# Side-chain recognition between a minibinder and a SnoaL-like domain

The target is a SnoaL-like domain-containing protein.

Target sequence: MTRATQRDLVAEYFAGFRAGDHARILATLTDDVEWVIHGHRTTRGRAEFDGEIENPAFTGSPRLDVERVHEDGPVVVVTGEGRGVSVEHGPFRFAFNDLFTFRDGLIARVDSYVVPLGAAGS

Starting minibinder sequence: SFYFKQRIKSEEERRELERVIERFAKEHGVSINAYLDVKGGNGYAAIIFFGEENVDLLIEFLEELLRINPEVREALERARRRR

Modelled complex:
Amino acid sequence: MTRATQRDLVAEYFAGFRAGDHARILATLTDDVEWVIHGHRTTRGRAEFDGEIENPAFTGSPRLDVERVHEDGPVVVVTGEGRGVSVEHGPFRFAFNDLFTFRDGLIARVDSYVVPLGAAGS
Amino acid sequence: SFYFKQRIKSEEERRELERVIERFAKEHGVSINAYLDVKGGNGYAAIIFFGEENVDLLIEFLEELLRINPEVREALERARRRR
């Protein structure tokens, strides 16, 4: 058995975000991927997804610490904490939950929930 | 997984890469994910090979790609060090 698992693709997705490697991220997605960034916007397709990977309100690639991974059928749920640097406010912490919905062995939808935790202390 | 990027300079190269990736994945029952974008000769292929624990199969794949693009040589040398 040499086929990639859903968890394998999620791991590549996060590796891409940590490295700021857009092409690596896009290789895990369907052409018609939907990204629902709750409280912000919804994107449709790889091109719009790509446009949301970088956020001009922040500098650099985020530090993302995955804490929990749950899988049920075509769905993988990831929770964790992240750190970034806001251009306006400096170091910033957040909790995140991403729900990945798979189709044909690729990520077809991402539901993202990001909760501010305050300024990053260290 | 085994991840690498290479430049692609033409739509013909993109099509040839796609054909090899699709055939190799189907023939050997392995997963290979790729994002290929060609814009005026400044394109990239980002390739993720799953099942790299079979190092000989990974090397066979990279040797096929080397015939299309010499930039694959660095990835091939990296894979050879895994033996």

Every structure and binding outcome here is computed, and none has been measured.

## The second strand

Binder Asn33 to Val appears beneficial to predicted binding. Asparagine hydrogen-bonds to the backbone of target Ala27, whereas valine nestles against target Leu9, Ala27 and Leu106. This nonpolar patch probably rewards burial more than a hydrogen bond. Val33 is carried forward.

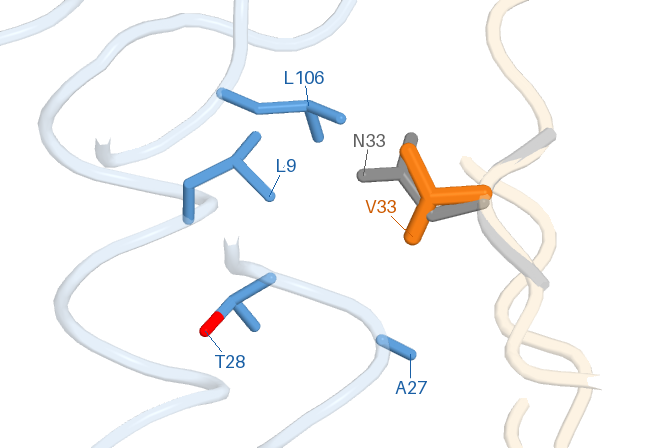
Asn33 to Val beside target Leu9, Ala27 and Leu106, with the old side chain gray, the new one orange and target residues blue. Throughout, dashed lines are the polar contacts of just the one model drawn; the text follows the consensus of the predictions, so the two can differ.

If Ser31 to Gln is engineered into this binder, the target is expected to find it a looser partner. Both side chains hydrogen-bond to the backbone of target Ala4, but glutamine loses contact with target Arg3, perhaps because it is too long. Ser31 stays.

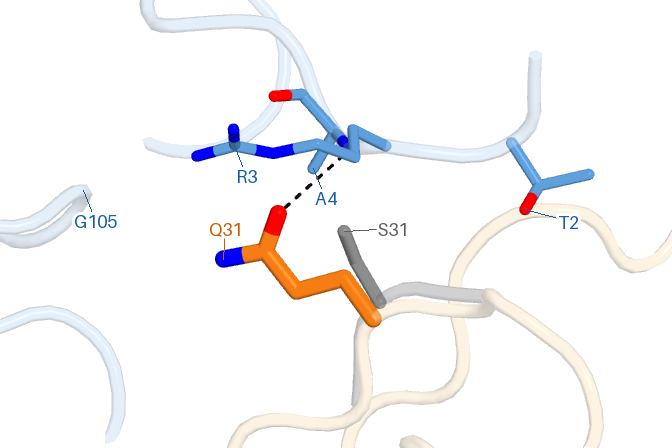
Ser31 to Gln near target Thr2, Arg3 and Ala4.

## Acidic residues and the nonpolar patch

Introduced into the binder's third strand, Phe50 to Asp compromises predicted affinity. The ring covers target Ala4, Asp8, Leu9 and Glu12. Aspartate gains a hydrogen bond to target Thr5, but of those four it touches only Asp8, which probably repels it. Phe50 is retained.

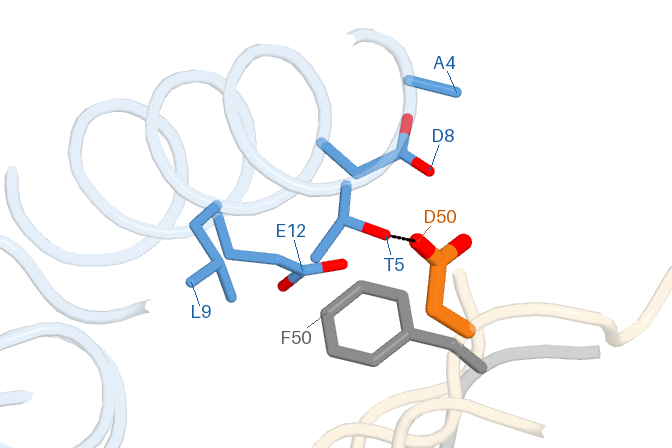
Phe50 to Asp among target Ala4, Thr5, Asp8, Leu9 and Glu12.

Once Lys5 to Glu is in the binder's first strand, modelled affinity is far lower. A salt bridge to target Asp21 becomes a meeting of like charges, the likely cause, and contacts with target Ala23 and Leu106 lapse elsewhere. Lys5 stays.

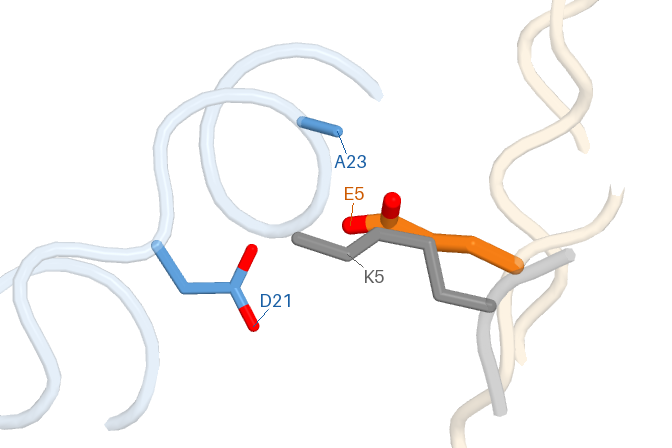
Lys5 to Glu near target Asp21 and Ala23.

Binder Phe50 to Tyr appears detrimental to computed binding. Tyrosine hydrogen-bonds to target Glu12 but leaves target Leu9, while binder Val33 loses both its leucine partners. Accommodating the hydroxyl may disturb the nonpolar packing, and the variant is set aside.

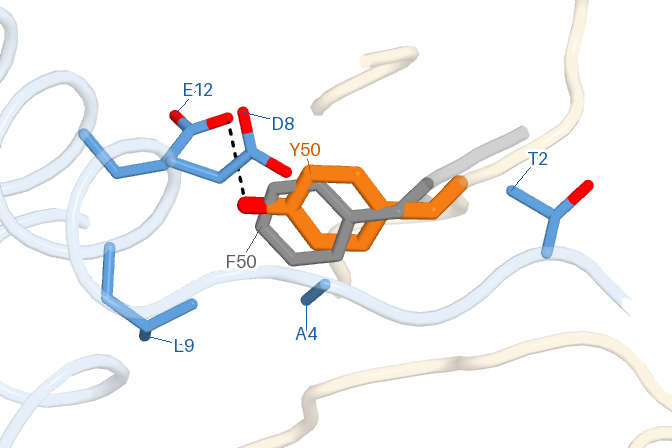
Phe50 to Tyr among target Ala4, Asp8, Leu9 and Glu12.

If Val33 to Glu is engineered into the binder, a far looser partner is predicted. The complex cannot be modelled reliably, but burying a charge against target Leu9 and Leu106 would plausibly be costly. Val33 remains.

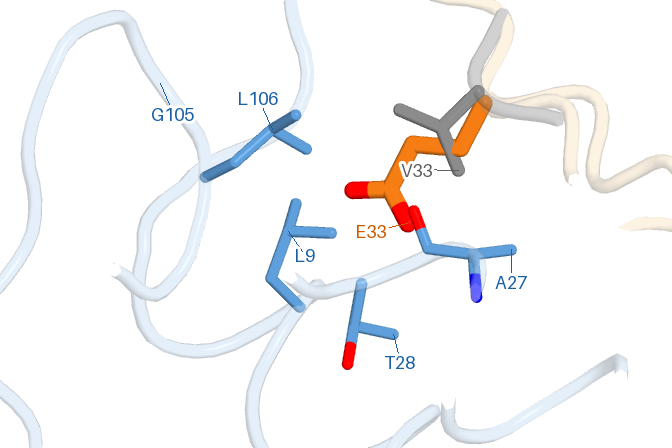
Val33 to Glu, laid onto the earlier design's pose, beside target Leu9, Ala27 and Leu106.

## The binder's amino terminus and the adjoining sheet

Introduced together into the binder, Ser1 to Tyr and Ala34 to Lys severely compromise predicted affinity. In the best design so far, Ser1 hydrogen-bonds to target Glu12, and Ala34 only grazes target Ala27 and Arg46. The variant has no dependable pose, and the two effects cannot be separated. Neither substitution is kept.

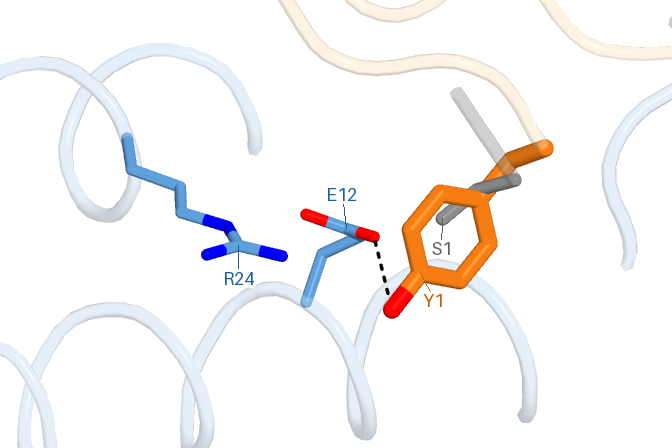
Ser1 to Tyr near target Glu12 and Arg24.

Once Tyr3 to His and Ile48 to Val are in the binder, computed affinity is lower. Histidine still rests on target Arg24 but gives up tyrosine's hydrogen bond and packing with target Asp21. Valine, like isoleucine, touches target Glu12, while binder Val33 loses target Leu9. Both substitutions are dropped.

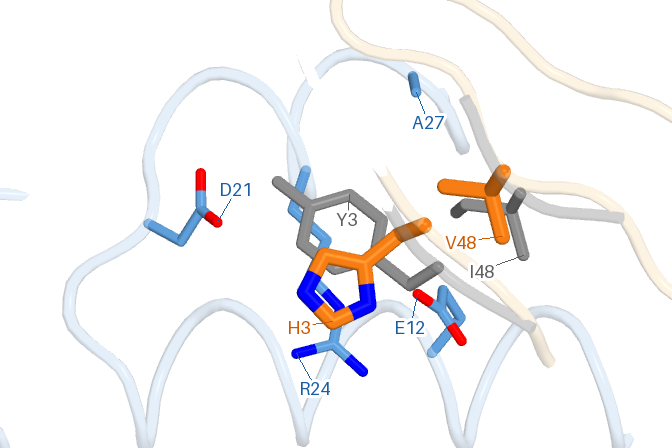
Tyr3 to His and Ile48 to Val with target Glu12, Asp21 and Arg24.

Binder Ser1 to Arg appears strongly detrimental to predicted binding. Arginine replaces the hydrogen bond to target Glu12 with a salt bridge, but binder Phe50 loses its contact with that glutamate. A bulky residue here may compete with the ring, so an attractive charge pair need not pay. Ser1 stays.

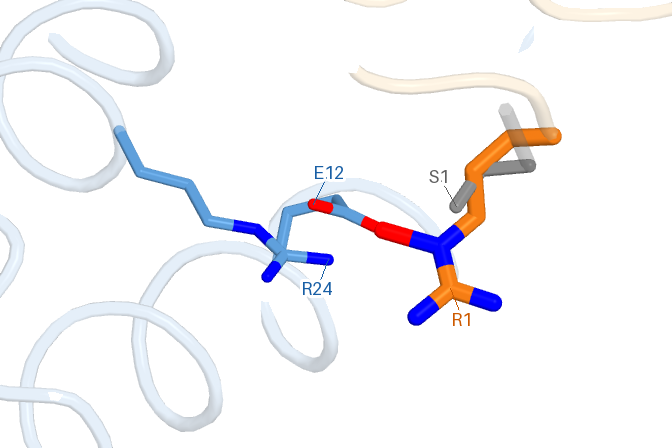
Ser1 to Arg near target Glu12 and Arg24.

If Ile48 to Val alone is engineered into the binder, the target is expected to find it an essentially unchanged partner. Either side chain lies against target Glu12, which points to His3 as the likelier liability in the earlier pair. Ile48 is retained.

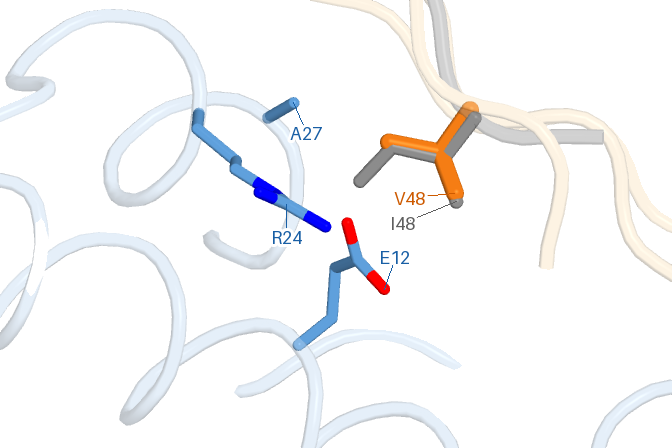
Ile48 to Val with target Glu12, Arg24 and Ala27.

Introduced into the binder, Lys5 to Arg roughly conserves modelled affinity. The salt bridge to target Asp21 persists. Set beside the glutamate variant, this suggests that positive charge matters more than exact shape. The best design so far keeps lysine.

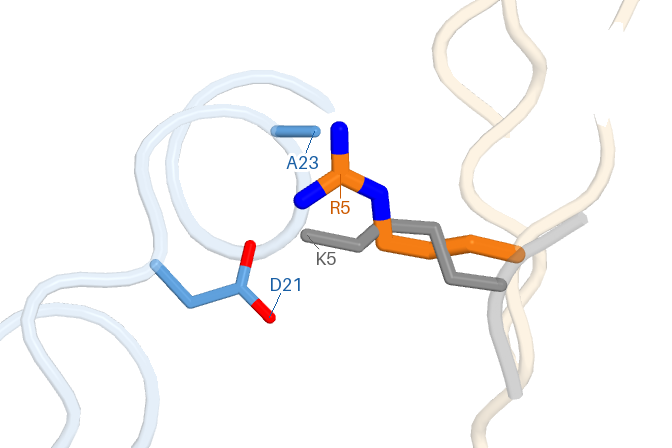
Lys5 to Arg near target Asp21 and Ala23.

## The margins of the interface

Once Ser31 to Thr is in the binder, predicted affinity is about the same. Unlike glutamine, compact threonine preserves the contact with target Arg3 as well as the hydrogen bond to the backbone of target Ala4. Serine remains in place.

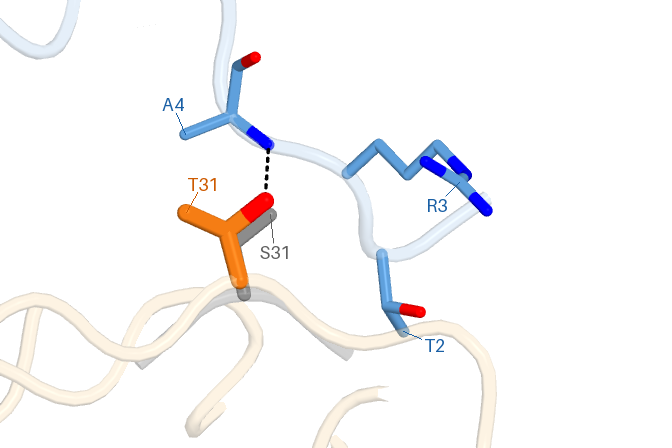
Ser31 to Thr near target Thr2, Arg3 and Ala4.

Binder Gln6 to Val appears beneficial to computed binding. Neither residue touches the target consistently, so contacts do not explain the gain. Valine favors β-structure and may steady the first strand. Val6 joins the best design so far.

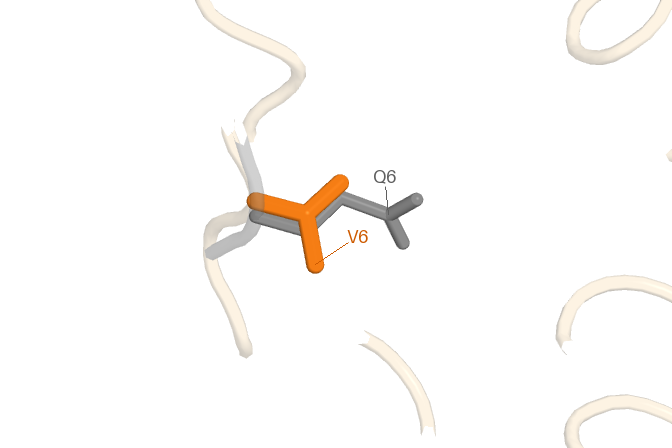
Gln6 to Val, with no target residue close enough to be drawn.

If Asp37 to Glu and Tyr44 to Val are engineered into this binder, a tighter partner is predicted. Val44, on the third strand, gains a nonpolar contact with target Ala23 that tyrosine lacks, while position 37 makes no lasting contact in either form. The new packing may help, but neither substitution is tested alone. Both are carried forward.

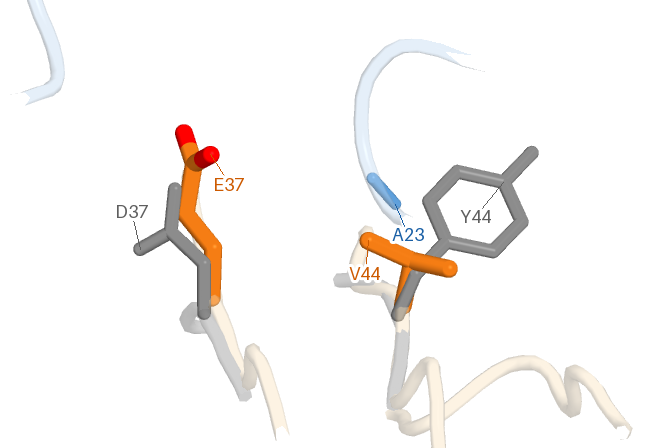
Tyr44 to Val and Asp37 to Glu, shown with target Ala23.

## The aromatic positions

Introduced together into the binder, Ala34 to Met and Tyr35 to Phe greatly compromise predicted affinity. Phenylalanine keeps tyrosine's contacts with target Ala23, Leu26, Ala27 and Arg46, methionine finds no stable partner on the target, and binder Val33 loses target Leu9. These modest changes do not readily explain so large a loss. Neither substitution is kept.

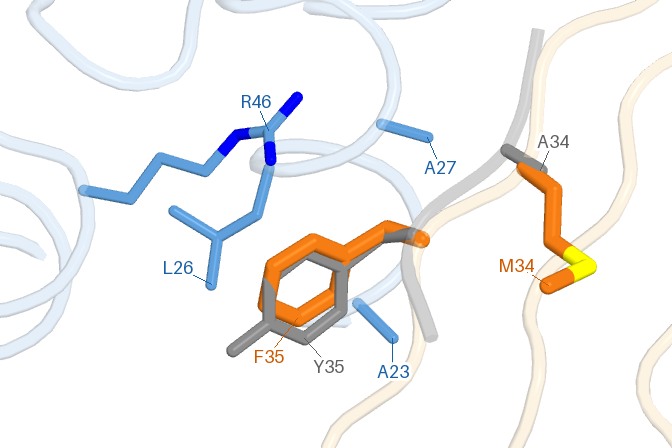
Tyr35 to Phe and Ala34 to Met with target Ala23, Leu26, Ala27 and Arg46.

Once Phe50 to Lys is in the binder, modelled affinity is lower. Lysine touches target Thr5 and Leu9 without pairing with the nearby acids, and binder Ser31 loses target Arg3 and its hydrogen bond to target Ala4. As with aspartate and tyrosine, added polarity seems a poor trade for phenylalanine's broad packing. Phe50 stays.

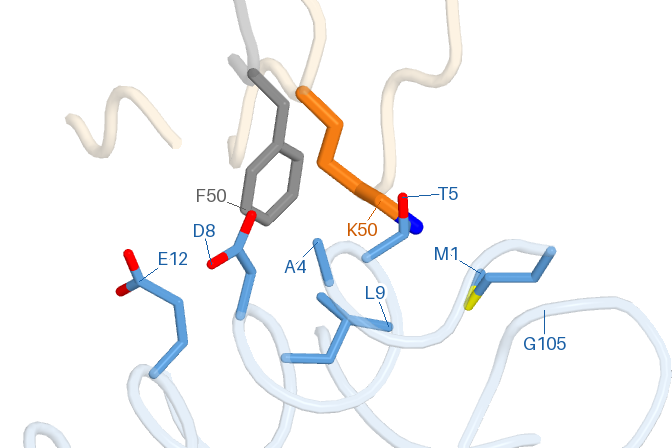
Phe50 to Lys among target Ala4, Thr5, Asp8, Leu9 and Glu12.

Binder Tyr3 to Asp, combined with Ala34 to Leu, appears highly detrimental to predicted binding. No trustworthy pose emerges. Aspartate would remove the ring and bring negative charge near target Asp21, though the larger residue at 34 could also be responsible. The pair is set aside.

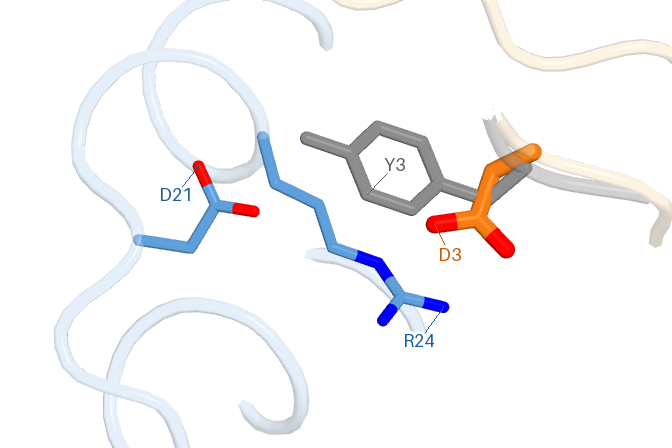
Tyr3 to Asp, laid onto the earlier design's pose, near target Asp21 and Arg24.

If Tyr35 to Glu is engineered into the binder, the target is expected to find it a looser partner. Glutamate forms a salt bridge with target Arg46 and still touches target Ala23, Leu26 and Ala27, but probably covers these nonpolar residues less well than a ring. Tyr35 is retained.

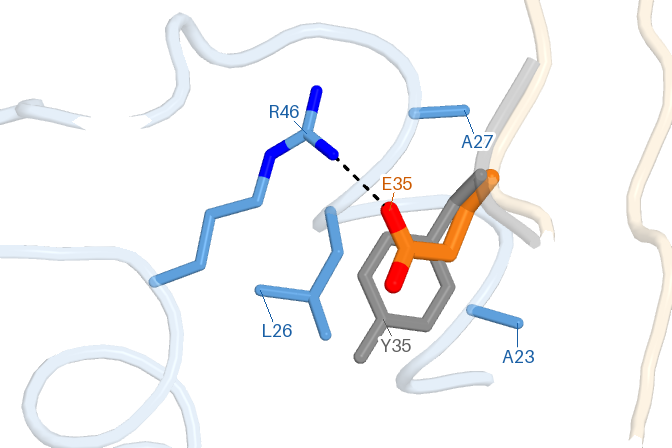
Tyr35 to Glu with target Ala23, Leu26, Ala27 and Arg46.

## The interface as a whole

The best design overall combines Gln6 to Val, Asn33 to Val, Asp37 to Glu and Tyr44 to Val. It is predicted to bind far better than the starting design, through a confidently modelled interface.

Final sequence: SFYFKVRIKSEEERRELERVIERFAKEHGVSIVAYLEVKGGNGVAAIIFFGEENVDLLIEFLEELLRINPEVREALERARRRR

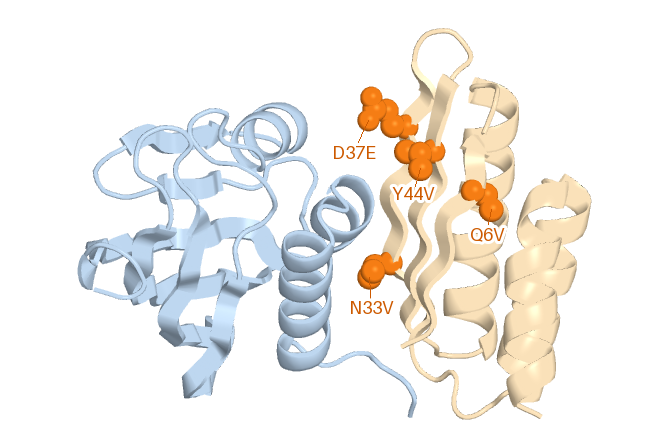
The final complex, with the target pale blue, the binder pale orange and side chains that differ from the start as orange spheres.

The predictions favor a binder sheet with nonpolar and aromatic anchors: Val33 against target Leu9, Ala27 and Leu106, Phe50 across target Ala4, Asp8, Leu9 and Glu12, and Tyr35 over target Ala23, Leu26, Ala27 and Arg46. Target Asp21 is best met by lysine or arginine at binder position 5, probably together with Tyr3. Small hydroxyl residues suit binder positions 1 (serine) and 31 (serine or threonine), and position 48 accepts isoleucine or valine. Binder Val6 is also favored, as are Glu37 and Val44 as a pair.

The predictions disfavor charges at binder positions 33, 35 and 50, tyrosine at 50, an acid at 5, and long side chains at 1 and 31. Ala34 is prudently left small, since every variant enlarging it fares far worse, although each carries another substitution. Against this target, a new salt bridge or hydrogen bond is not expected to repay the loss of good packing.